Scientist: Which surface does this antibody Fv cover on its target, a DUF5678 domain-containing protein from candidate-phyla bacteria?

Target: MAVEKRFFEDMEWAEQHHDELLRKYGIRWIAIYNKQVVADGPSISKVEEKARAKTGKKHIPVYFLESGSNIYAG

Starting Fv: VH: EVQLVQSGAEVKKPGESLKISCQAFGYTSKYEIYEWIRQMPGQGLEWIGLIVEELGFINYNENFKGQATLSADKSSSTAYLQWSSLKASDTAMYFCARHNLIGGPLLEGYYWGQGTMVTVSS VL: DVVMTQTPLSLPVTPGEPASISCTSGQSVLHSNGKRRLHWYLQKPGQSPKLLIYKTSNRASGVPDRFSGSGSGTDFTLKISRVEAEDVGVYFCSQFRNGRLTFGQGTKLEIK

Co-folded model of the target and the binder:
């Protein structure tokens, strides 16, 4: 599978499973590879570093597990 | 905050080619998506395609394959749309838009250029 | 391919009255609420489209609270509780999915 296709598919997977992932990991950044969470944490840059180290892949999508509450104009 | 500034309006004859620029000012992050959309007079929005320079990825609307060519220059934060062999029916406002593949807390995901009017007439 | 269908295509409204616009996706997604992919834009006369509502129900910065969005799955709604003259323009729903951007046909809101 091409890198760009996997990237989009992994982002779509995270969106589809947001509520499940939020329950499992809490509010944080996650990195996704082949429809699996491969790193998580409060810092996007550290999550990216961990994901690259674990997978050896240059391009790994990251996704923020927001609470699911609506955001009102502030 | 991001601002997209497009090149100016163009008047073309059938058979000529087109190259429109879209320069971004402001914050830049990884995996920016530049999208191109056109709007014929009095009509809705047609997606032309997108480019993600960081991934080396370009995806075209099938209806515009062979006509549209997308490119980007990261050093100047500029995306380009080229259109070959223009027809009168290609008369439209051409927009660029930018958003990011990284999901998360971002409240707004899309910024649009001001549009480039292209008139194709004999 | 995802097809986005808006109704109505033309919406004349008396100022001060409510308005409602529907957007239906032609593709249902199991175990997905669809809410995070569905956005609304307003294109005022002579302007480029501007983000109005993102992720179904979140108002973009500076958007008045008379605008609200709702829906899930394949059916989504934009509501304006009381239409004002500045609300005229064309409303588009959109979805970014599988590396493709799709738009509804647009709903032209006009003052009667």
């Amino acid at each position: 599978m091409a890198v760009e296709k996997r990237f989009f598919e992994d982002m779509e997977w995270a969106e589809q499973h947001h509520d499940e992932l939020l329950r499992k990991y809490g509010i944080r950044w996650i990195a996704i590879y082949n429809k699996q969470v491969v790193a998580d944490g409060p810092s996007i840059s550290k999550v990216e570093e961990k994901a690259r180290a674990k997978t050896g892949k240059k391009h790994i999508p990251v996704y923020f597990l927001e609470s699911g509450s609506n955001i009102y104009a502030g | 905050e991001v601002q997209l500034v497009q090149s100016g309006a163009e008047v073309k004859k059938p058979g000529e080619s087109l190259k429109i620029s879209c320069q971004a000012f402001g914050y830049t992050s990884k995996y920016e998506i530049y999208e191109w959309i056109r709007q014929m007079p009095g009509q809705g929005l047609e997606w032309i395609g997108l480019i993600v320079e960081e991934l080396g990825f370009i995806n075209y609307n099938e209806n515009f394959k062979g006509q549209a060519t997308l490119s980007a220059d990261k050093s100047s934060s500029t995306a380009y749309l080229q259109w070959s062999s223009l027809k009168a029916s290609d008369t439209a406002m051409y927009f660029c838009a930018r958003h990011n593949l990284i999901g998360g807390p971002l409240l707004e995901g899309y910024y649009w250029g001001q549009g480039t009017m292209v008139t194709v007439s004999s | 391919d995802v097809v986005m269908t808006q109704t109505p295509l033309s919406l004349p409204v008396t100022p001060g009255e409510p308005a409602s616009i529907s957007c239906t996706s032609g593709q249902s997604v199991l175990h997905s609420n669809g809410k995070r992919r569905l956005h609304w834009y307003l294109q005022k006369p002579g302007q480029s489209p501007k983000l109005l509502i993102y992720k179904t129900s979140n108002r973009a910065s500076g958007v008045p609270d008379r605008f609200s969005g709702s829906g899930s799955g394949t059916d989504f709604t934009l509501k304006i509780s009381r239409v004002e003259a500045e609300d005229v323009g064309v409303y588009f729903c959109s979805q970014f999915r599988n590396g493709r951007l799709t738009f509804g046909q647009g709903t032209k809101l006009e003052i009667k």

Colleague: A helical face bearing Phe7, Phe8 and Glu12, the His59 loop, and strands carrying Trp29, Val62 and Phe64. All structures and outcomes here are computed, not measured. Binder residues are marked HC (heavy chain) or LC (light chain), numbered sequentially along each; unmarked residues are the target's.

Scientist: Do arginine in place of HC Leu55 and histidine in place of LC Arg37 hurt binding?

Colleague: Yes, predicted binding suffers. The leucine packs against Glu4, Phe7 and His59, and LC Arg37 forms salt bridges with Glu12 and Glu15. The mutant has no reliable pose to compare.

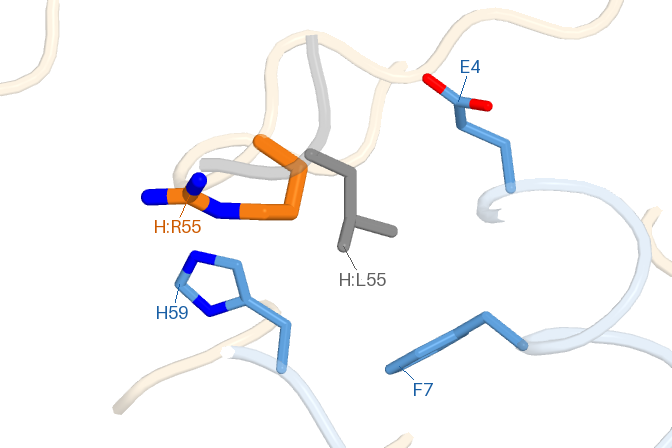
Arginine (orange) in place of HC Leu55 (gray), with target Glu4, Phe7 and His59 (blue). Throughout, dashed lines are the polar contacts of just the one model drawn; the text follows the consensus of the predictions, so the two can differ.

Scientist: Tighter or looser with alanine in place of both HC Ile33 and LC Gly99, and arginine in place of LC Lys35?

Colleague: Tighter, as modelled, so this becomes the parent sequence. The pose shifts, and LC Ala99 packs against Phe8, which glycine only grazed. The other two make no steady contact.

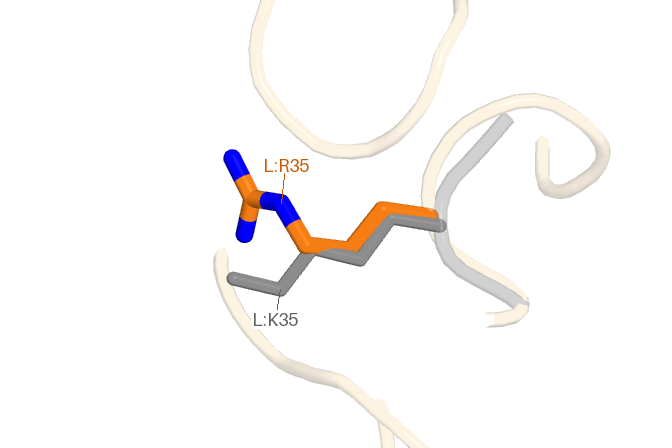
Arginine in place of LC Lys35.

Scientist: Is binding lost with phenylalanine, glycine and alanine in place of LC Ala60, LC Asn98 and LC Leu101, respectively?

Colleague: No, a gain is predicted, and all three carry forward. LC Gly98 keeps the backbone hydrogen bond to Glu12, while LC Arg36 loses its bond to His18. The contacts don't explain the gain.

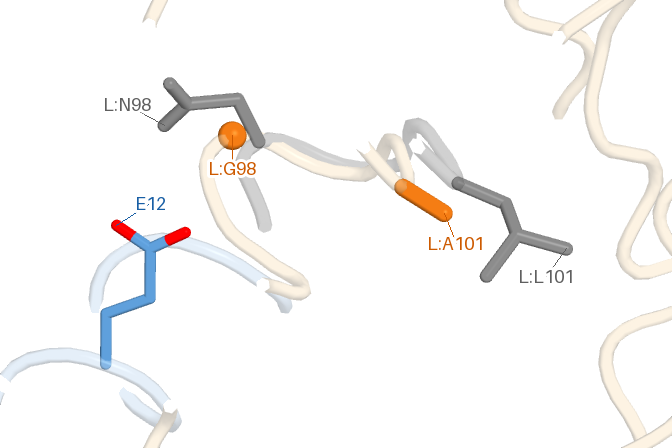
Glycine and alanine in place of LC Asn98 and LC Leu101, with Glu12.

Scientist: Is binding preserved, improved or reduced with glutamate, tyrosine and leucine in place of LC Tyr54, LC Arg59 and LC Phe96?

Colleague: Greatly reduced, in the prediction. Aromatic packing by LC Tyr54 on Tyr72 and LC Phe96 on Phe8 disappears. The glutamate meets Asn70, and the shifted pose loses backbone bonds to His59 and Phe64.

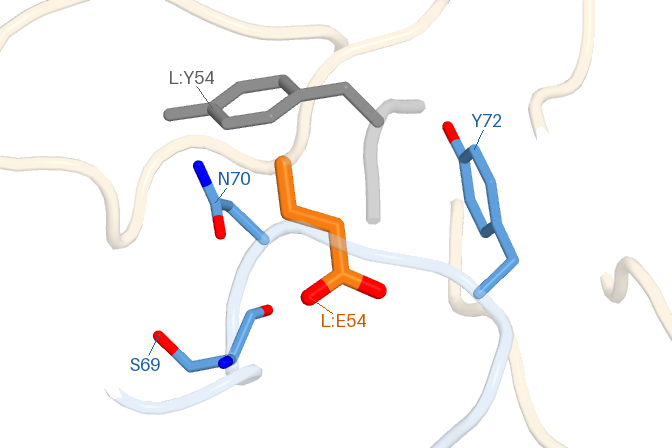
Glutamate in place of LC Tyr54, with Asn70 and Tyr72.

Scientist: How does alanine in place of HC Gly104 rank, with glutamate in place of both LC Tyr54 and LC Lys55?

Colleague: Far below the parent sequence in predicted binding. The lysine's salt bridge with Glu66 becomes a probably repulsive pairing of acids. The pose shifts, and Tyr72 packing goes too.

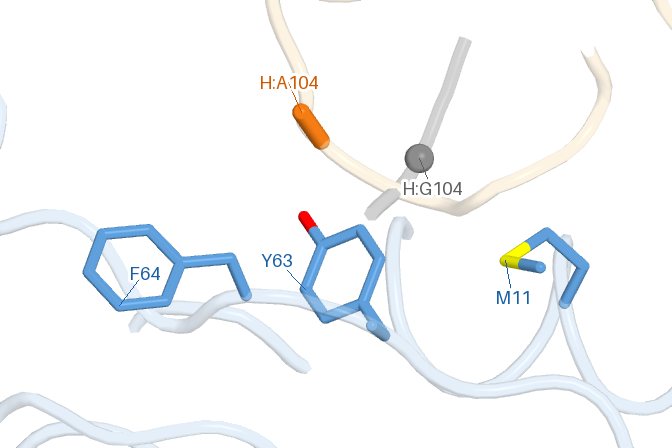
Alanine in place of HC Gly104, with Met11, Tyr63 and Phe64.

Scientist: Do isoleucine, leucine and serine in place of HC Pro105, LC Val29 and LC Arg37 hurt?

Colleague: No, computed binding is essentially unchanged, and the parent sequence stays. Isoleucine still covers Met11. Serine gives up the Glu15 salt bridge, but LC Arg36 takes it over, perhaps compensating.

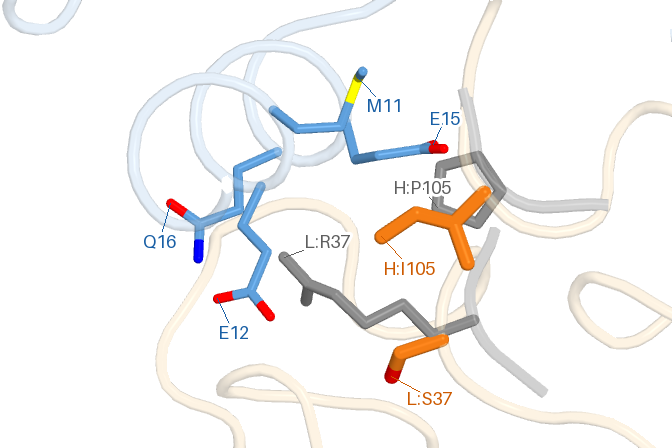
Isoleucine and serine in place of HC Pro105 and LC Arg37, with Met11, Glu12 and Glu15.

Scientist: Tighter or looser with glutamine, tyrosine and valine in place of HC Tyr31, LC Arg59 and LC Phe60?

Colleague: Much looser, by prediction. Glutamine reaches Phe7 but loses the tyrosine's packing and hydrogen bond with His59. The backbone bond from HC Gly103 to Phe64 also breaks.

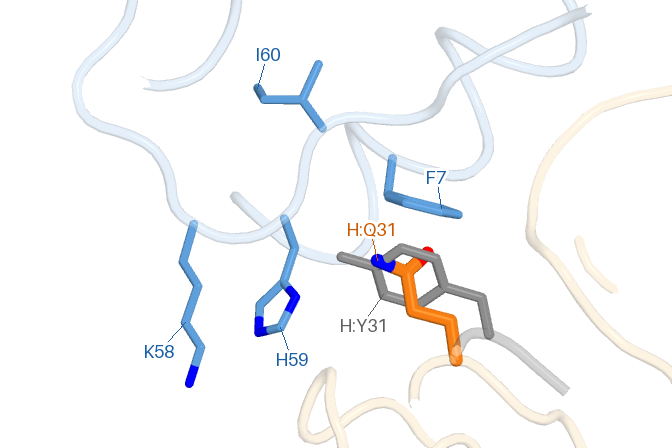
Glutamine in place of HC Tyr31, with Phe7 and His59.

Scientist: Is binding lost with asparagine and threonine in place of HC Glu54 and HC Gly103?

Colleague: No, it's predicted to hold, though neither mutation is kept. The glycine's backbone bonds with Val62 and Phe64 vanish, but in the shifted pose HC Ile102 and HC Leu106 pack against those residues, possibly offsetting that.

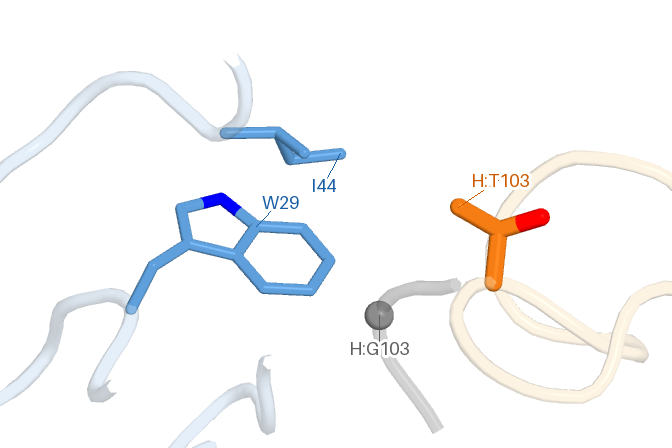
Threonine in place of HC Gly103, with Trp29 and Ile44.

Scientist: Is binding preserved, improved or reduced with isoleucine and leucine in place of HC Phe57 and LC Arg37?

Colleague: Reduced, as modelled. Isoleucine still meets Glu4 and Phe8, while leucine loses the arginine's contacts. Since serine lost those harmlessly, the missing aromatic ring may matter more.

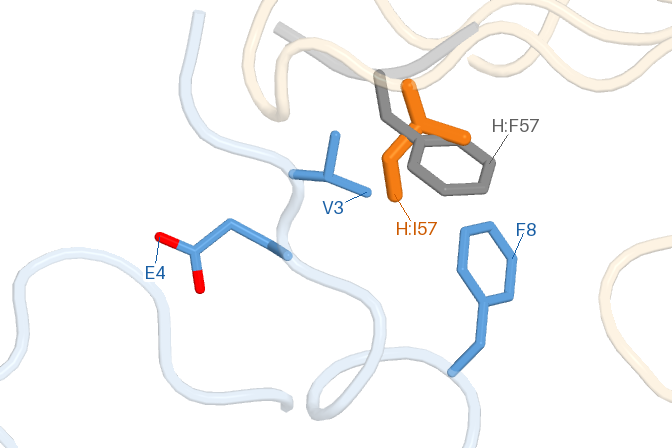
Isoleucine in place of HC Phe57, with Glu4 and Phe8.

Scientist: Where does the mutant with leucine and asparagine in place of HC Glu108 and LC His31 rank?

Colleague: Above the parent sequence in predicted binding, so it takes over. Asparagine only brushes Gln16 and His17, and leucine has no lasting contact, leaving the cause unclear.

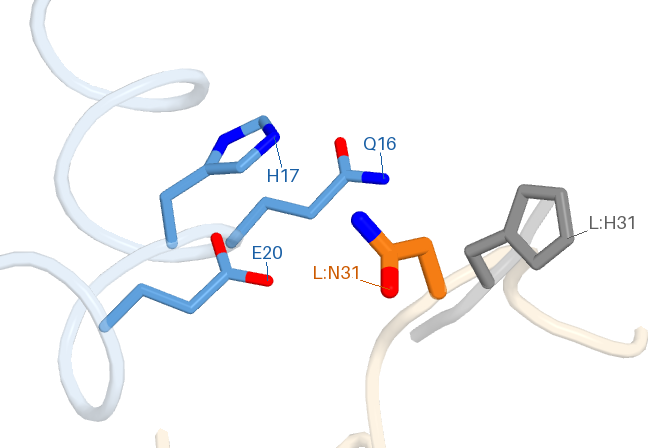
Asparagine in place of LC His31, with Gln16 and His17.

Scientist: Do glutamine, leucine and serine in place of HC His99, LC Val29 and LC Arg37 hurt?

Colleague: No, they're predicted to help, and they join the parent sequence. None holds the target steadily, and the arginine's bonds to Glu12 and Glu15 disappear. Those look dispensable, but the gain is unexplained.

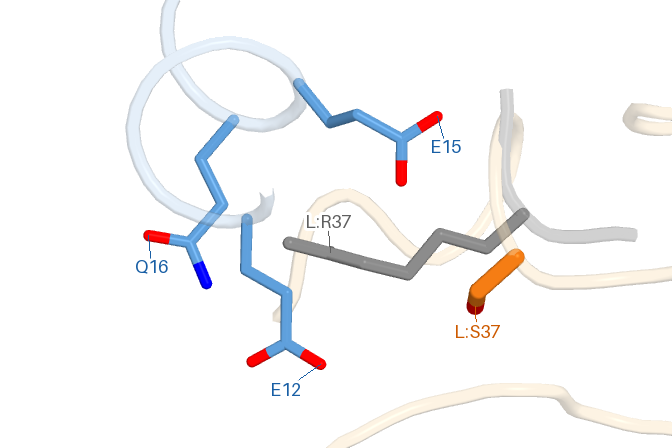
Serine in place of LC Arg37, with Glu12, Glu15 and Gln16.

Scientist: Tighter or looser with leucine in place of HC Gly109, and valine in place of both LC Leu30 and LC Thr56?

Colleague: Far looser, as computed. None of these positions engages the target, yet HC Val52 leaves Phe8 and LC Arg36 loses a His18 hydrogen bond. Altered loop shape could be responsible.

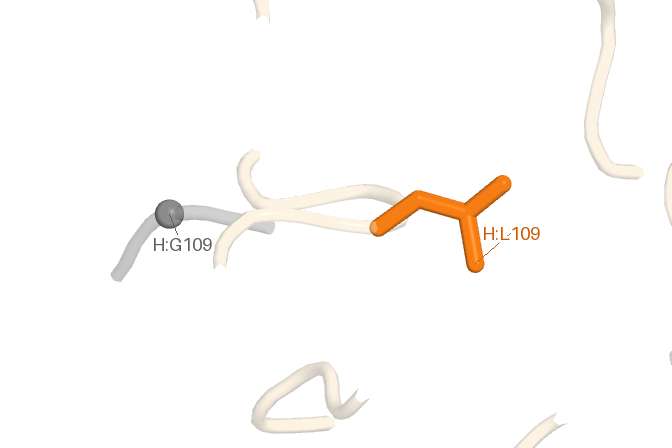
Leucine in place of HC Gly109.

Scientist: Is binding lost with glutamate, methionine and serine in place of HC Tyr31, LC Ser57 and LC Gly98?

Colleague: Yes, predicted binding declines sharply, although methionine reaches Asn70 and serine bonds to Glu12. Glutamate hydrogen-bonds to His59 without packing against it, suggesting that the bond alone cannot replace the ring.

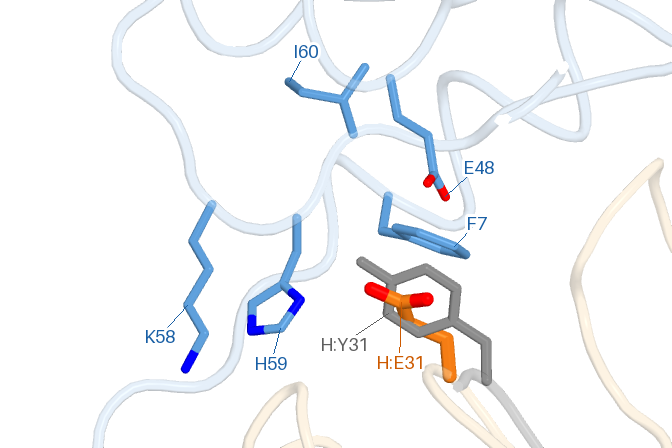
Glutamate in place of HC Tyr31, with Phe7 and His59.

Scientist: Is binding preserved, improved or reduced with asparagine, alanine and isoleucine in place of HC Tyr31, LC Ser57 and LC Ala99?

Colleague: A large reduction is predicted, with no dependable pose. Asparagine removes the ring beside Phe7 and His59, and isoleucine might crowd Phe8.

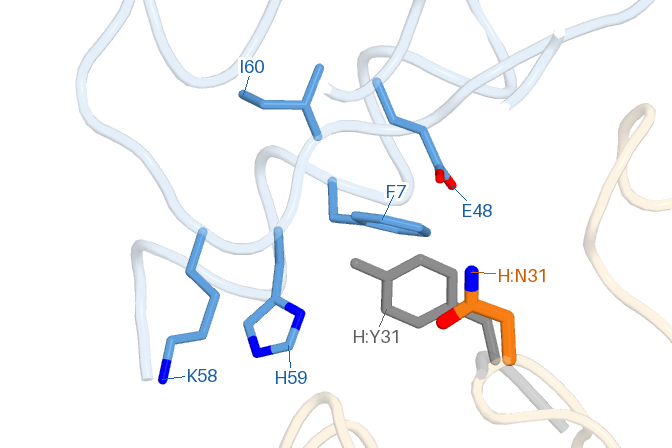
Asparagine in place of HC Tyr31, with Phe7 and His59.

Scientist: How do serine and lysine in place of HC Gly103 and LC Arg35 rank?

Colleague: Far below the parent sequence, by prediction. The lysine stays off the target, while serine loses the backbone bonds to Val62 and Phe64. Unlike the threonine mutant, this one gains no packing there, which may explain the difference.

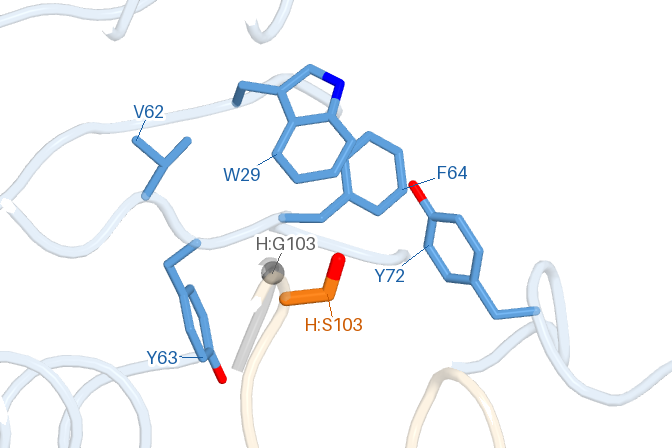
Serine in place of HC Gly103, with Trp29, Val62 and Phe64.

Scientist: Do proline, glycine and leucine in place of HC Leu101, LC Arg36 and LC Gly98 hurt?

Colleague: Yes, modelled binding suffers badly. Proline loses the hydrophobic packing on Phe7, Phe8 and Met11, and glycine loses the arginine's hold on Glu15, His18 and Glu66. The pose shifts, though the backbone bond to Glu12 survives.

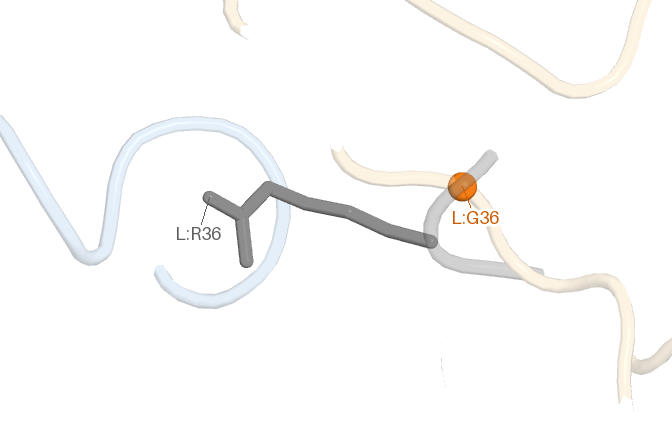
Glycine in place of LC Arg36.

Scientist: Tighter or looser with aspartate, glutamate and glutamine in place of HC Leu55, LC Lys55 and LC Ser57?

Colleague: Much looser is the prediction, and no trustworthy pose emerges. Aspartate probably suits the Phe7 patch poorly, while glutamate reverses the charge that paired with Glu66.

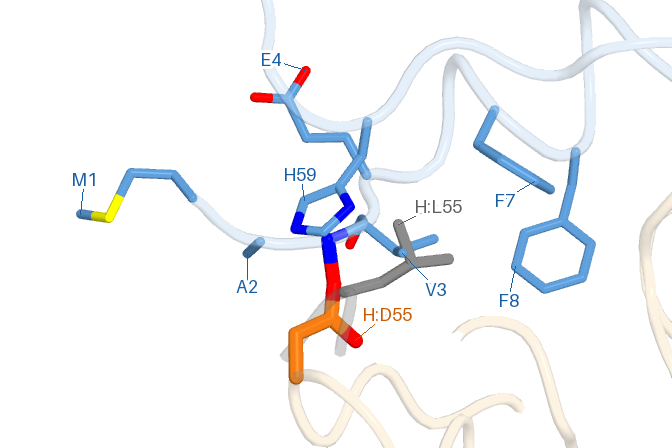
Aspartate in place of HC Leu55, with Glu4, Phe7 and His59.

Scientist: Is binding lost with leucine in place of both HC Tyr31 and LC Phe96, and isoleucine in place of LC Asn33?

Colleague: Yes, it's expected to decline. HC Leu31 keeps Phe7 but loses His59, and LC Leu96 doesn't reach Phe8. New packing by isoleucine on Gln16 apparently cannot compensate.

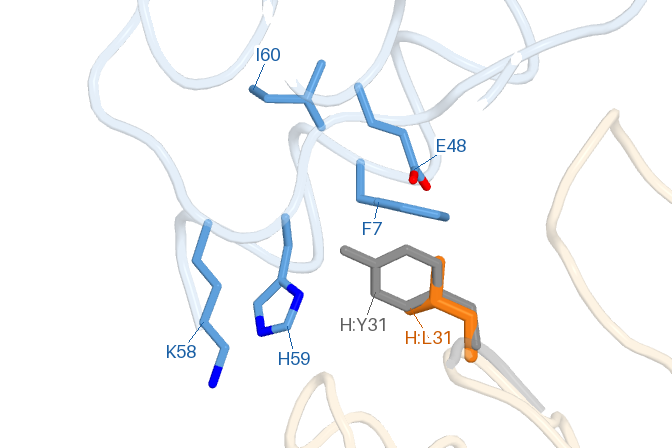
Leucine in place of HC Tyr31, with Phe7 and His59.

Scientist: Which design is best overall?

Colleague: The parent sequence that gained HC Gln99, LC Leu29 and LC Ser37. Its predicted binding is far better than the start's, with moderate confidence in the interface.

Final Fv: VH: EVQLVQSGAEVKKPGESLKISCQAFGYTSKYEAYEWIRQMPGQGLEWIGLIVEELGFINYNENFKGQATLSADKSSSTAYLQWSSLKASDTAMYFCARQNLIGGPLLLGYYWGQGTMVTVSS VL: DVVMTQTPLSLPVTPGEPASISCTSGQSLLNSNGRRSLHWYLQKPGQSPKLLIYKTSNRFSGVPDRFSGSGSGTDFTLKISRVEAEDVGVYFCSQFRGARATFGQGTKLEIK

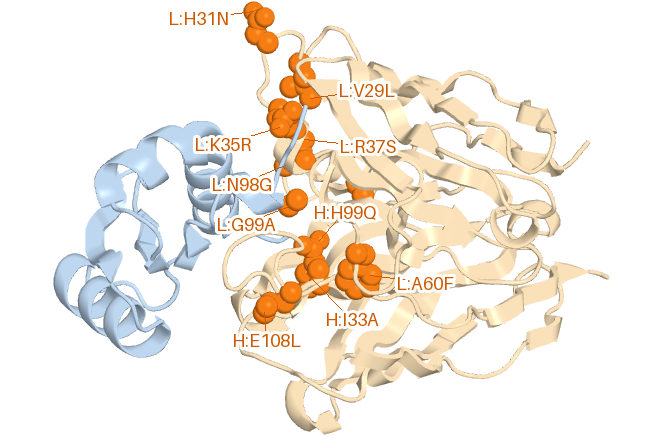
The final complex, with the target pale blue, the binder pale orange and mutated side chains as orange spheres.

Scientist: What does this target want from a binder?

Colleague: The mutations came in groups, so individual roles are inferred. The predictions favor hydrophobic cover over Phe7, Phe8 and Met11, from HC Leu55, HC Phe57, HC Leu101 and a small LC Ala99. They favor HC Tyr31, which both packs against and hydrogen-bonds to His59, and HC Gly103, pairing backbones with Val62 and Phe64. Near Glu66 they favor positive charge, from LC Arg36 and LC Lys55, whereas LC Arg37 can give way to serine. They argue against charge in place of HC Leu55, acid facing Glu66, and removing the interface's aromatic rings.